The target is the bacterial phosphocarrier protein HPr. The site engaged by this nanobody combines β-strand residues, an adjoining loop and a methionine-rich helix.

Target sequence: MTEQTRTVLITNRRGLHARASAKFVTLASTQPCEVRVAKDGSTVTGTSIMGLMMLGAAMGDTITISAAGDGADVTVEALAALVEAKFGED

Starting nanobody: EVQLVESGGGLVQPGGSLRLSCAASGFTSSSTEASWVRQAPGKGLEWIGRITYSGKTHYNPSLQSLVTISRDNSKNTLYLQMNSLRAEDTATYYCARYDFSTLEYAYWGQGTTVTVSS

The two are predicted to dock like this:
């Protein structure tokens, strides 16, 4: 079982605020594997809006998205693409 | 039963300082990740900072010069020191404690209110 990871830059102006976190959680919740998100040594489940907000990821910061299990590579790429699309903001 | 209880809020004048406390009880470990957040009236939650399992702190860059988070493991208590308070710092302040098994901030206090006013 191989863990997949992607480190992505936050580029939307408001960073990982409540609405961006909700969009992330919505996508993560449909994935076939468990998602985790990390910043500065802290890790939260990718399905917790509050946890994502409390990572404190602002514009210009990076986060690391990880998943393990069947479909992890697709899952990580989909979530990375959402972040790279600025959560549909800006 | 696990509990987090914030205290130390109240009315303070602009330019003043205040230290908030978050006492934890019912937990099997006194050392874990914890955060402070606040919510001004009519606004969304704002993350203030966190202290990690090892004691390292990370802060919201916009607040970094005004706040300090510390922990006293012997008292199972988290602190938030705030300095140079302004009216915009009026908010309810919450502490939250991380749960490694769920990877969430699963435990929250009821909050303590700080009002900065002349």
């Amino acid at each position: 079982m191989t863990e997949q990871t992607r480190t992505v830059l936050i580029t939307n102006r408001r960073g990982l605020h409540a609405r961006a976190s909700a969009k992330f959680v919505t996508l993560a919740s449909t994935q076939p594997c468990e998602v985790r998100v990390a910043k500065d040594g802290s890790t939260v489940t990718g399905t917790s809006i509050m946890g994502l907000m409390m990572l404190g990821a602002a514009m210009g910061d990076t986060i690391t998205i990880s998943a393990a299990g069947d479909g992890a590579d697709v899952t990580v790429e989909a979530l990375a693409a959402l972040v790279e699309a600025k959560f549909g903001e800006d | 039963e696990v509990q987090l209880v914030e205290s130390g809020g109240g009315l303070v004048q602009p330019g003043g300082s205040l230290r908030l406390s978050c006492a934890a009880s019912g937990f099997t470990s006194s050392s874990t990740e914890a955060s402070w957040v606040r919510q001004a009236p009519g606004k969304g939650l704002e993350w203030i900072g966190r202290i990690t399992y090892s004691g390292k702190t990370h802060y919201n860059p916009s607040l970094q010069s005004l706040v300090t988070i510390s922990r006293d493991n012997s008292k199972n208590t988290l602190y938030l020191q705030m300095n140079s308070l302004r009216a915009e710092d009026t908010a309810t302040y919450y502490c939250a404690r991380y749960d490694f098994s769920t990877l969430e901030y699963a435990y929250w206090g009821q909050g303590t209110t700080v009002t900065v006013s002349s």

All structures and binding changes here are computed, not measured. Residues are numbered sequentially along each chain. Each design modifies the current lead, initially the starting nanobody.

## Design 1: E33N and R50N

E33N with R50N yields a binder predicted to grip HPr far less firmly than the current lead. Binder Glu33 hydrogen-bonds to target Ser42, while binder Arg50 forms a salt bridge with target Asp40 and hydrogen-bonds to the backbone of Lys39, Met54 and Leu55. Shorter, neutral asparagines probably cannot sustain this network. No reliable binding mode emerges, and both mutations are dropped.

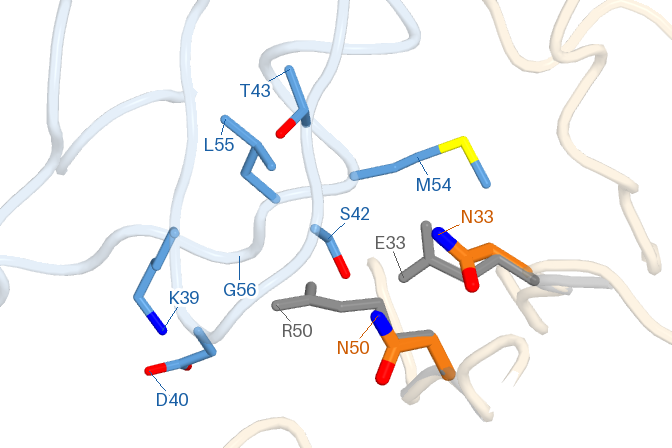
E33N and R50N overlaid on the earlier pose near target Asp40 and Ser42, with old side chains gray, new ones orange and target residues blue. These views use one predicted model apiece and draw its polar contacts as dashes; the description keeps to bonds found in a majority of the models.

## Design 2: E33L

With E33L, modelled binding comes out far weaker than for the current lead, which is kept. Leucine at this CDR1 position cannot hydrogen-bond to target Ser42, a possible reason the variant finds no convincing placement.

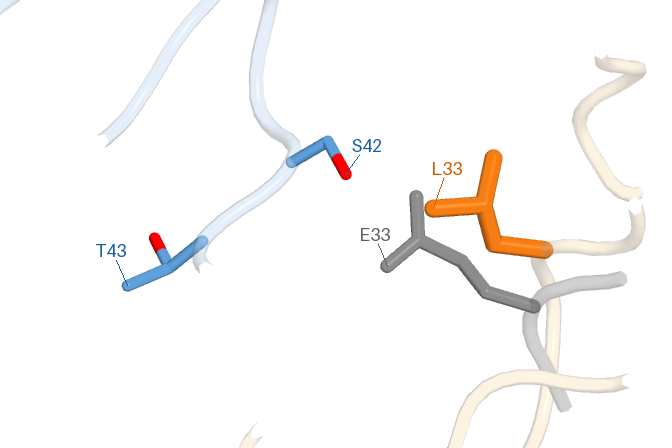
E33L beside target Ser42 and Thr43.

## Design 3: E104A and Y105L

For E104A with Y105L, predicted binding deteriorates sharply. In the binder's CDR3, Glu104 rests against target Thr45 and Ser48, and Tyr105 against target Met54. The smaller replacements may leave these surfaces uncovered, though the variant's position is uncertain. Neither is kept.

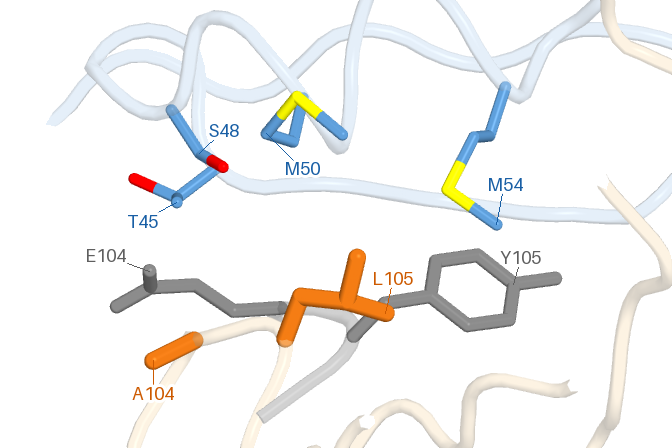
E104A and Y105L overlaid on the earlier pose near target Thr45, Ser48 and Met54.

## Design 4: T32Y and H58Y

T32Y with H58Y yields a binder expected to hold about as firmly as the current lead. Binder position 32 makes no lasting target contact with either side chain. At binder position 58 in CDR2, tyrosine lies against target Asp40 as histidine does, suggesting that either ring serves. The lead is unchanged.

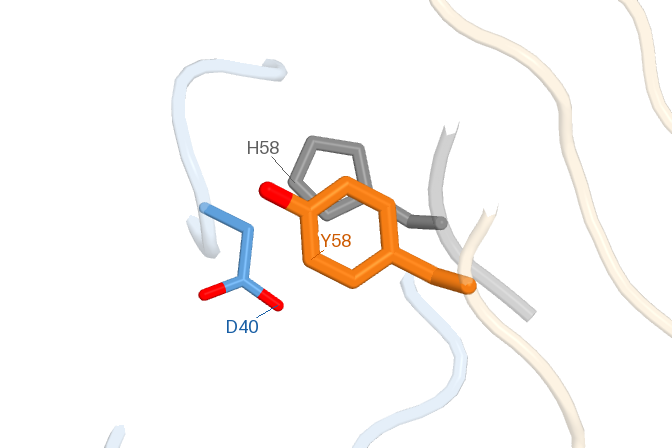
H58Y beside target Asp40.

## Design 5: E33D and A96Y

With E33D and A96Y, computed binding is much weaker than for the current lead. Aspartate keeps the charge but may fall short of target Ser42. Binder Ala96 only grazes target Met54, where a bulky tyrosine could cause crowding. No dependable complex is available to distinguish these explanations, and both mutations are discarded.

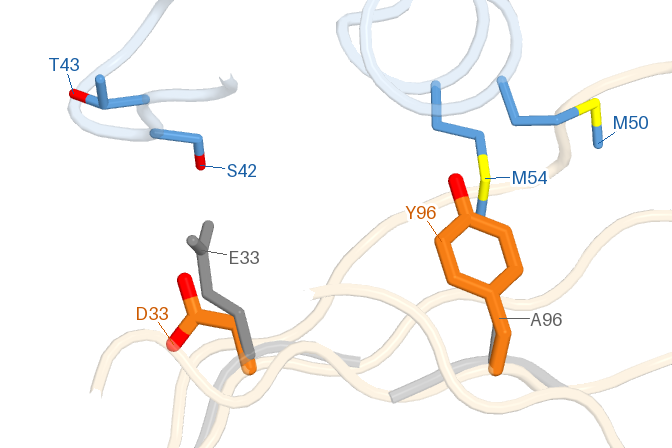
E33D and A96Y overlaid on the earlier pose near target Ser42, Met50 and Met54.

## Design 6: E104D

For E104D, predicted binding improves. Binder Glu104 simply leans on target Thr45 and Ser48, whereas Asp104 keeps the Thr45 contact and hydrogen-bonds to Ser48. Removing one methylene appears to position the carboxylate better for the serine hydroxyl. This design becomes the current lead.

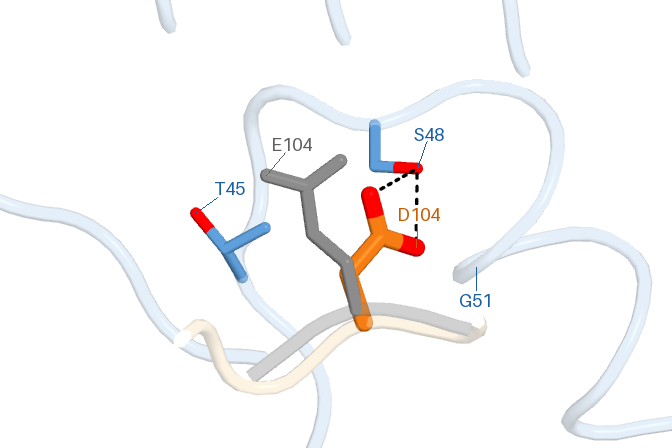
E104D beside target Thr45, Ser48 and Gly51.

## Design 7: S35W and L103S

S35W with L103S yields a binder predicted to grip far less firmly than the current lead, with no clear docking position. Binder Leu103 nestles against target Arg36, Val44 and Thr45 and shares a backbone hydrogen bond with Thr45. Serine offers much less packing surface, while tryptophan in place of binder Ser35 may crowd target Met54. Neither is retained.

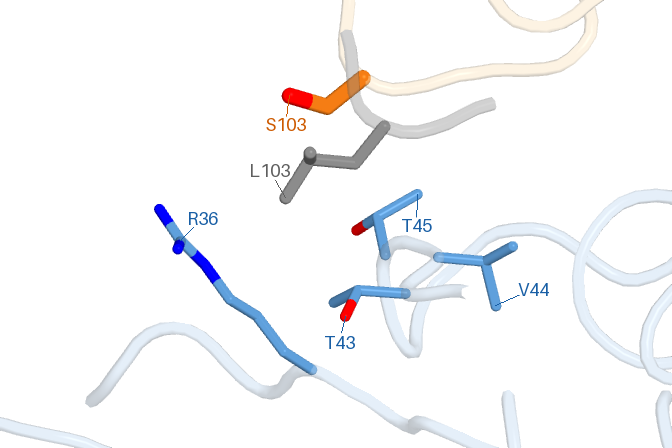
L103S overlaid on the earlier pose near target Arg36, Val44 and Thr45.

## Design 8: R50G

With R50G, modelled binding comes out far weaker, and the current lead stands. Glycine removes the CDR2 side chain that bridges the target's Lys39 to Ser42 segment and its helix at Met54 and Leu55. The variant cannot be placed reliably, suggesting that this arginine anchors the interface.

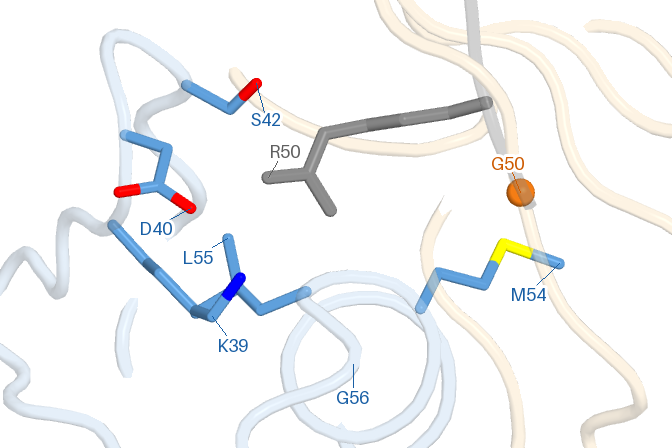
R50G beside target Lys39, Asp40, Met54 and Leu55.

## Design 9: T52L and Y53D

For T52L with Y53D, computed binding improves. Binder Thr52 only brushes target Ser42, whereas Leu52 settles against target Gly41, whose lack of a side chain may let leucine approach closely. Binder position 53 has no persistent contact before or after. Binder Arg50 loses its salt bridge to target Asp40 and its hydrogen bond to Ser42, so these appear dispensable. Neither mutation can be credited alone, and both join E104D in the current lead.

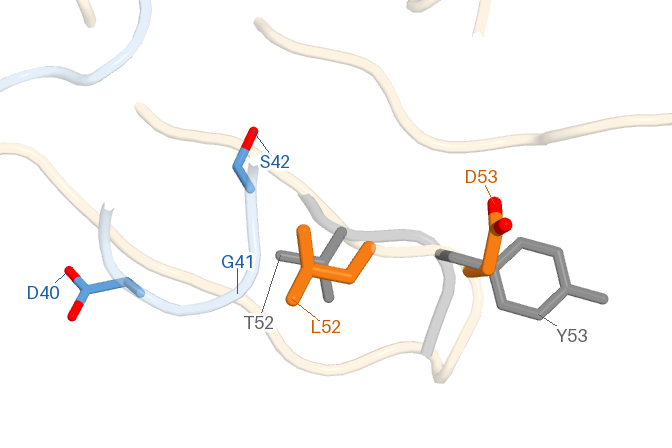
T52L and Y53D with target Asp40, Gly41 and Ser42.

## Design 10: E33S and D104E

E33S with D104E yields a binder expected to hold much less firmly than the current lead. Binder Ser33 lacks the hydrogen bond to target Ser42, and the restored Glu104 touches target Ser48 without bonding to it. Binder Leu52 also loses contact with target Gly41. These losses plausibly add up, and the pair is dropped.

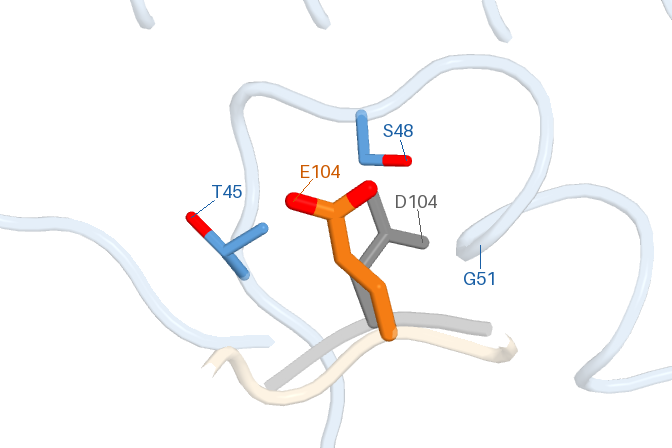
D104E beside target Thr45, Ser48 and Gly51.

## Design 11: S35W and L103W

With S35W and L103W, predicted binding is far weaker than for the current lead, which stays. Binder Ser35 lies just within reach of target Met54, and binder Leu103 already fits against the target strand at Val44 and Thr45. Either indole may be too large, although no trustworthy structure shows a clash.

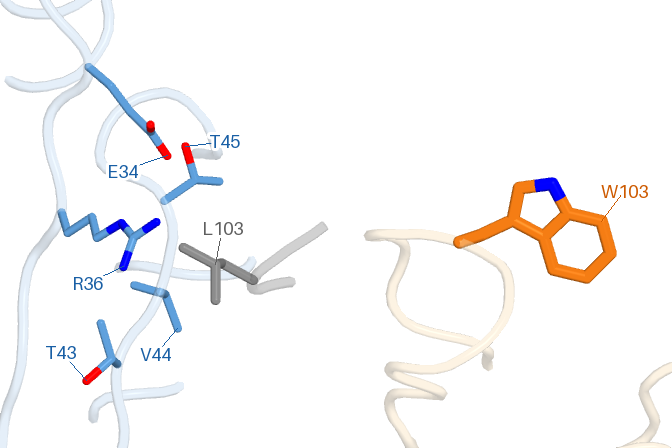
L103W overlaid on the earlier pose near target Arg36, Val44 and Thr45.

## Design 12: R50V

For R50V, modelled binding deteriorates severely, leaving no well-defined complex. Valine is short and nonpolar, so it cannot reproduce arginine's hydrogen bonds to the target backbone at Met54 and Leu55. A small hydrophobic group seems no substitute, and the lead is kept.

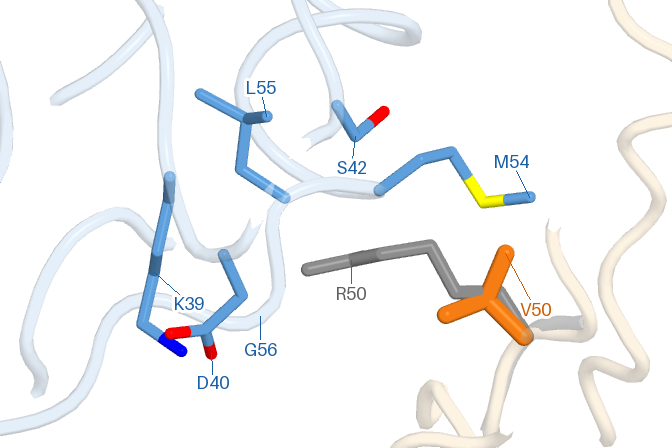
R50V overlaid on the earlier pose near target Ser42, Met54 and Leu55.

## Design 13: Y98H and D104S

Y98H with D104S yields a binder predicted to grip far less firmly than the current lead. Binder His98 preserves tyrosine's hydrogen bond to the target Thr43 backbone but loses its packing there. Binder Ser104 gives up contact with target Thr45 and only skims Ser48, without a hydrogen bond. Reduced contact at both CDR3 positions probably contributes, and neither mutation advances.

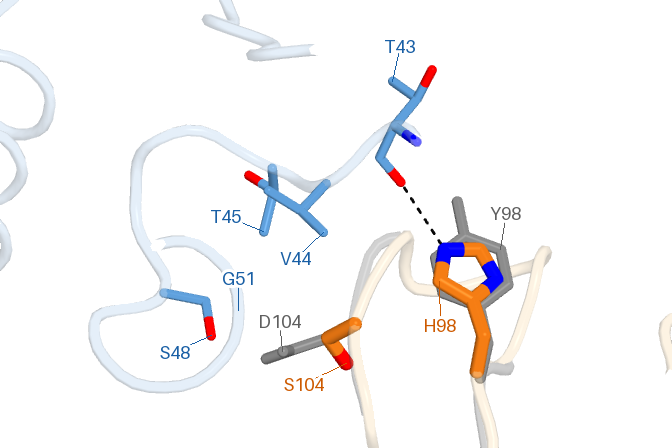
Y98H and D104S beside target Thr43, Thr45 and Ser48.

## Design 14: Y98W and L103R

With Y98W and L103R, computed binding comes out much weaker, and the current lead remains. Tryptophan may not match tyrosine's fit against target Thr43, while arginine at binder position 103 would bring positive charge near target Arg36. Both explanations are tentative because the binding geometry is unresolved.

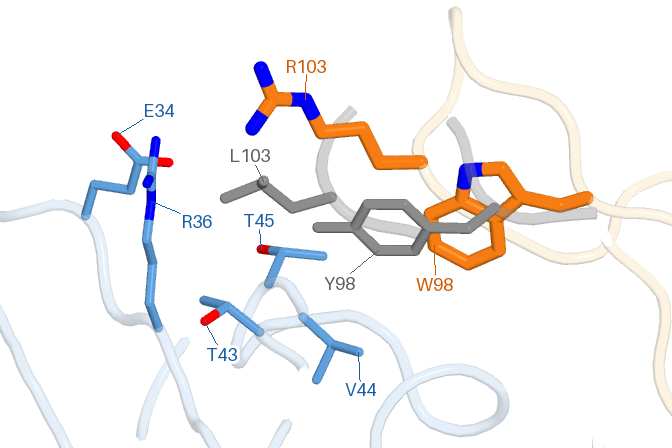
Y98W and L103R beside target Glu34, Arg36 and Thr43.

## Design 15: R50S and L52K

For R50S with L52K, predicted binding deteriorates greatly. Binder Ser50 hydrogen-bonds to the target Met54 backbone but loses Leu55, and binder Lys52 trades packing against target Gly41 for a hydrogen bond to Ser42. Binder Trp47 loses its bond to target Met54, and binder His58 its packing against target Asp40. Closer contact between binder Ser35 and target Met54 apparently cannot compensate, and the pair is discarded.

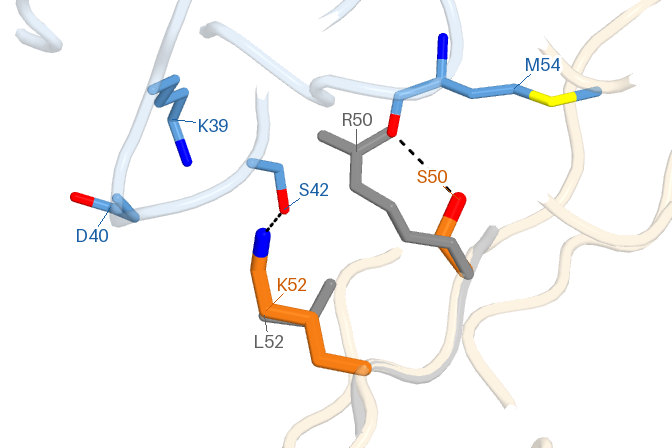
R50S and L52K near target Asp40, Ser42 and Met54, with the old binder overlaid on the new pose.

## Design 16: S35L and L103W

S35L with L103W yields a binder expected to hold far less firmly than the current lead, without a credible bound arrangement. Both mutations add bulk, one beside target Met54 and the other against target Arg36, Val44 and Thr45. Crowding at either place could be responsible, and neither is kept.

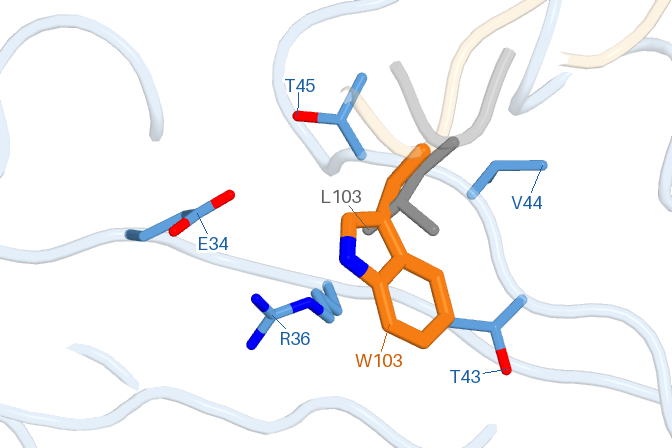
L103W beside target Arg36, Val44 and Thr45.

## Design 17: H58Y and T102V

With H58Y and T102V, modelled binding comes out stronger than for the current lead. Binder Tyr58 still lies against target Asp40 but lacks the backbone hydrogen bond that His58 makes there in this background. Binder Val102, like threonine, only grazes target Thr45. These contacts do not explain the gain, and neither mutation is tested alone. Both are carried forward.

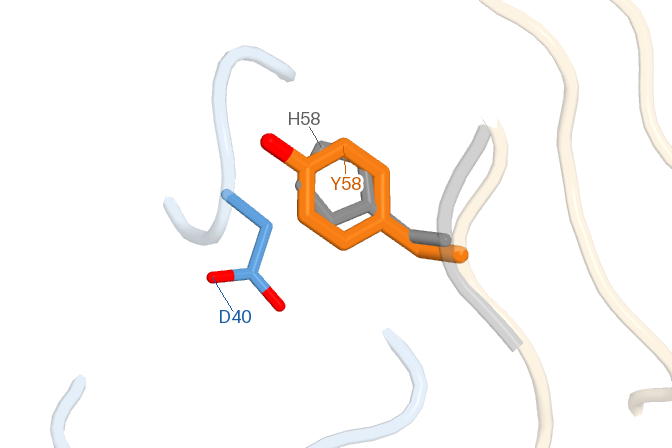
H58Y next to target Asp40.

## Design 18: R50K and Y98W

For R50K with Y98W, predicted binding deteriorates steeply, and the complex is poorly defined. Lysine keeps the charge but lacks arginine's branched set of donors for the target backbone at Lys39, Met54 and Leu55. Tryptophan may also disturb the contact with target Thr43, so the cause is ambiguous. The lead is unchanged.

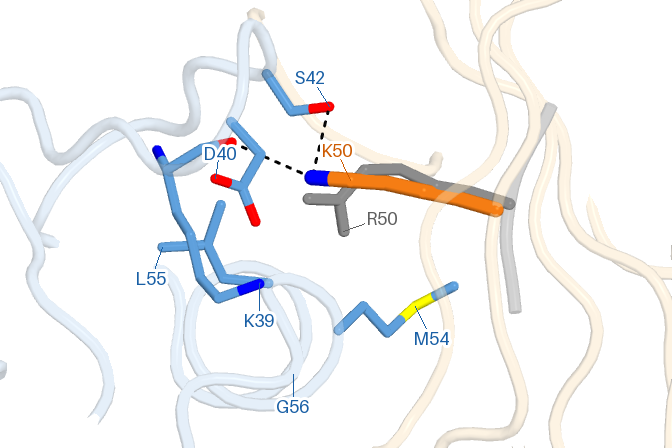
R50K beside target Lys39, Met54 and Leu55.

## The resulting binder

Design 17 is the best overall, carrying T52L, Y53D, H58Y, T102V and E104D. It is predicted to bind far more strongly than the starting nanobody, with moderate confidence in the modelled interface.

Final sequence: EVQLVESGGGLVQPGGSLRLSCAASGFTSSSTEASWVRQAPGKGLEWIGRILDSGKTYYNPSLQSLVTISRDNSKNTLYLQMNSLRAEDTATYYCARYDFSVLDYAYWGQGTTVTVSS

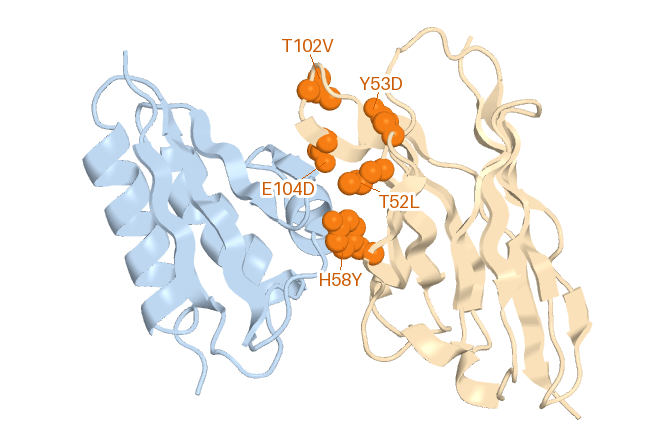
The final complex, with HPr pale blue, the binder pale orange and side chains that differ from the start as orange spheres.

The predictions favor a binder that covers the target's Met50 and Met54 with hydrophobic and aromatic side chains, here Val37, Leu45, Trp47, Tyr105 and Trp108, although none is varied alone. The clearest preferences are for binder Arg50, which hydrogen-bonds to the target backbone, and binder Glu33, which reaches target Ser42. In CDR3, the models favor Tyr98 and Leu103 along the target strand from Thr43 to Thr45, and the short carboxylate of Asp104 for target Ser48. Binder Leu52 and Tyr58 are compatible with the target loop at Gly41 and Asp40, though each enters as part of a pair.

The predictions argue against shortening or neutralizing binder residues 33 and 50. Less directly, the paired mutations argue against adding bulk at binder positions 35 and 96 or replacing Tyr98, Leu103 or Tyr105.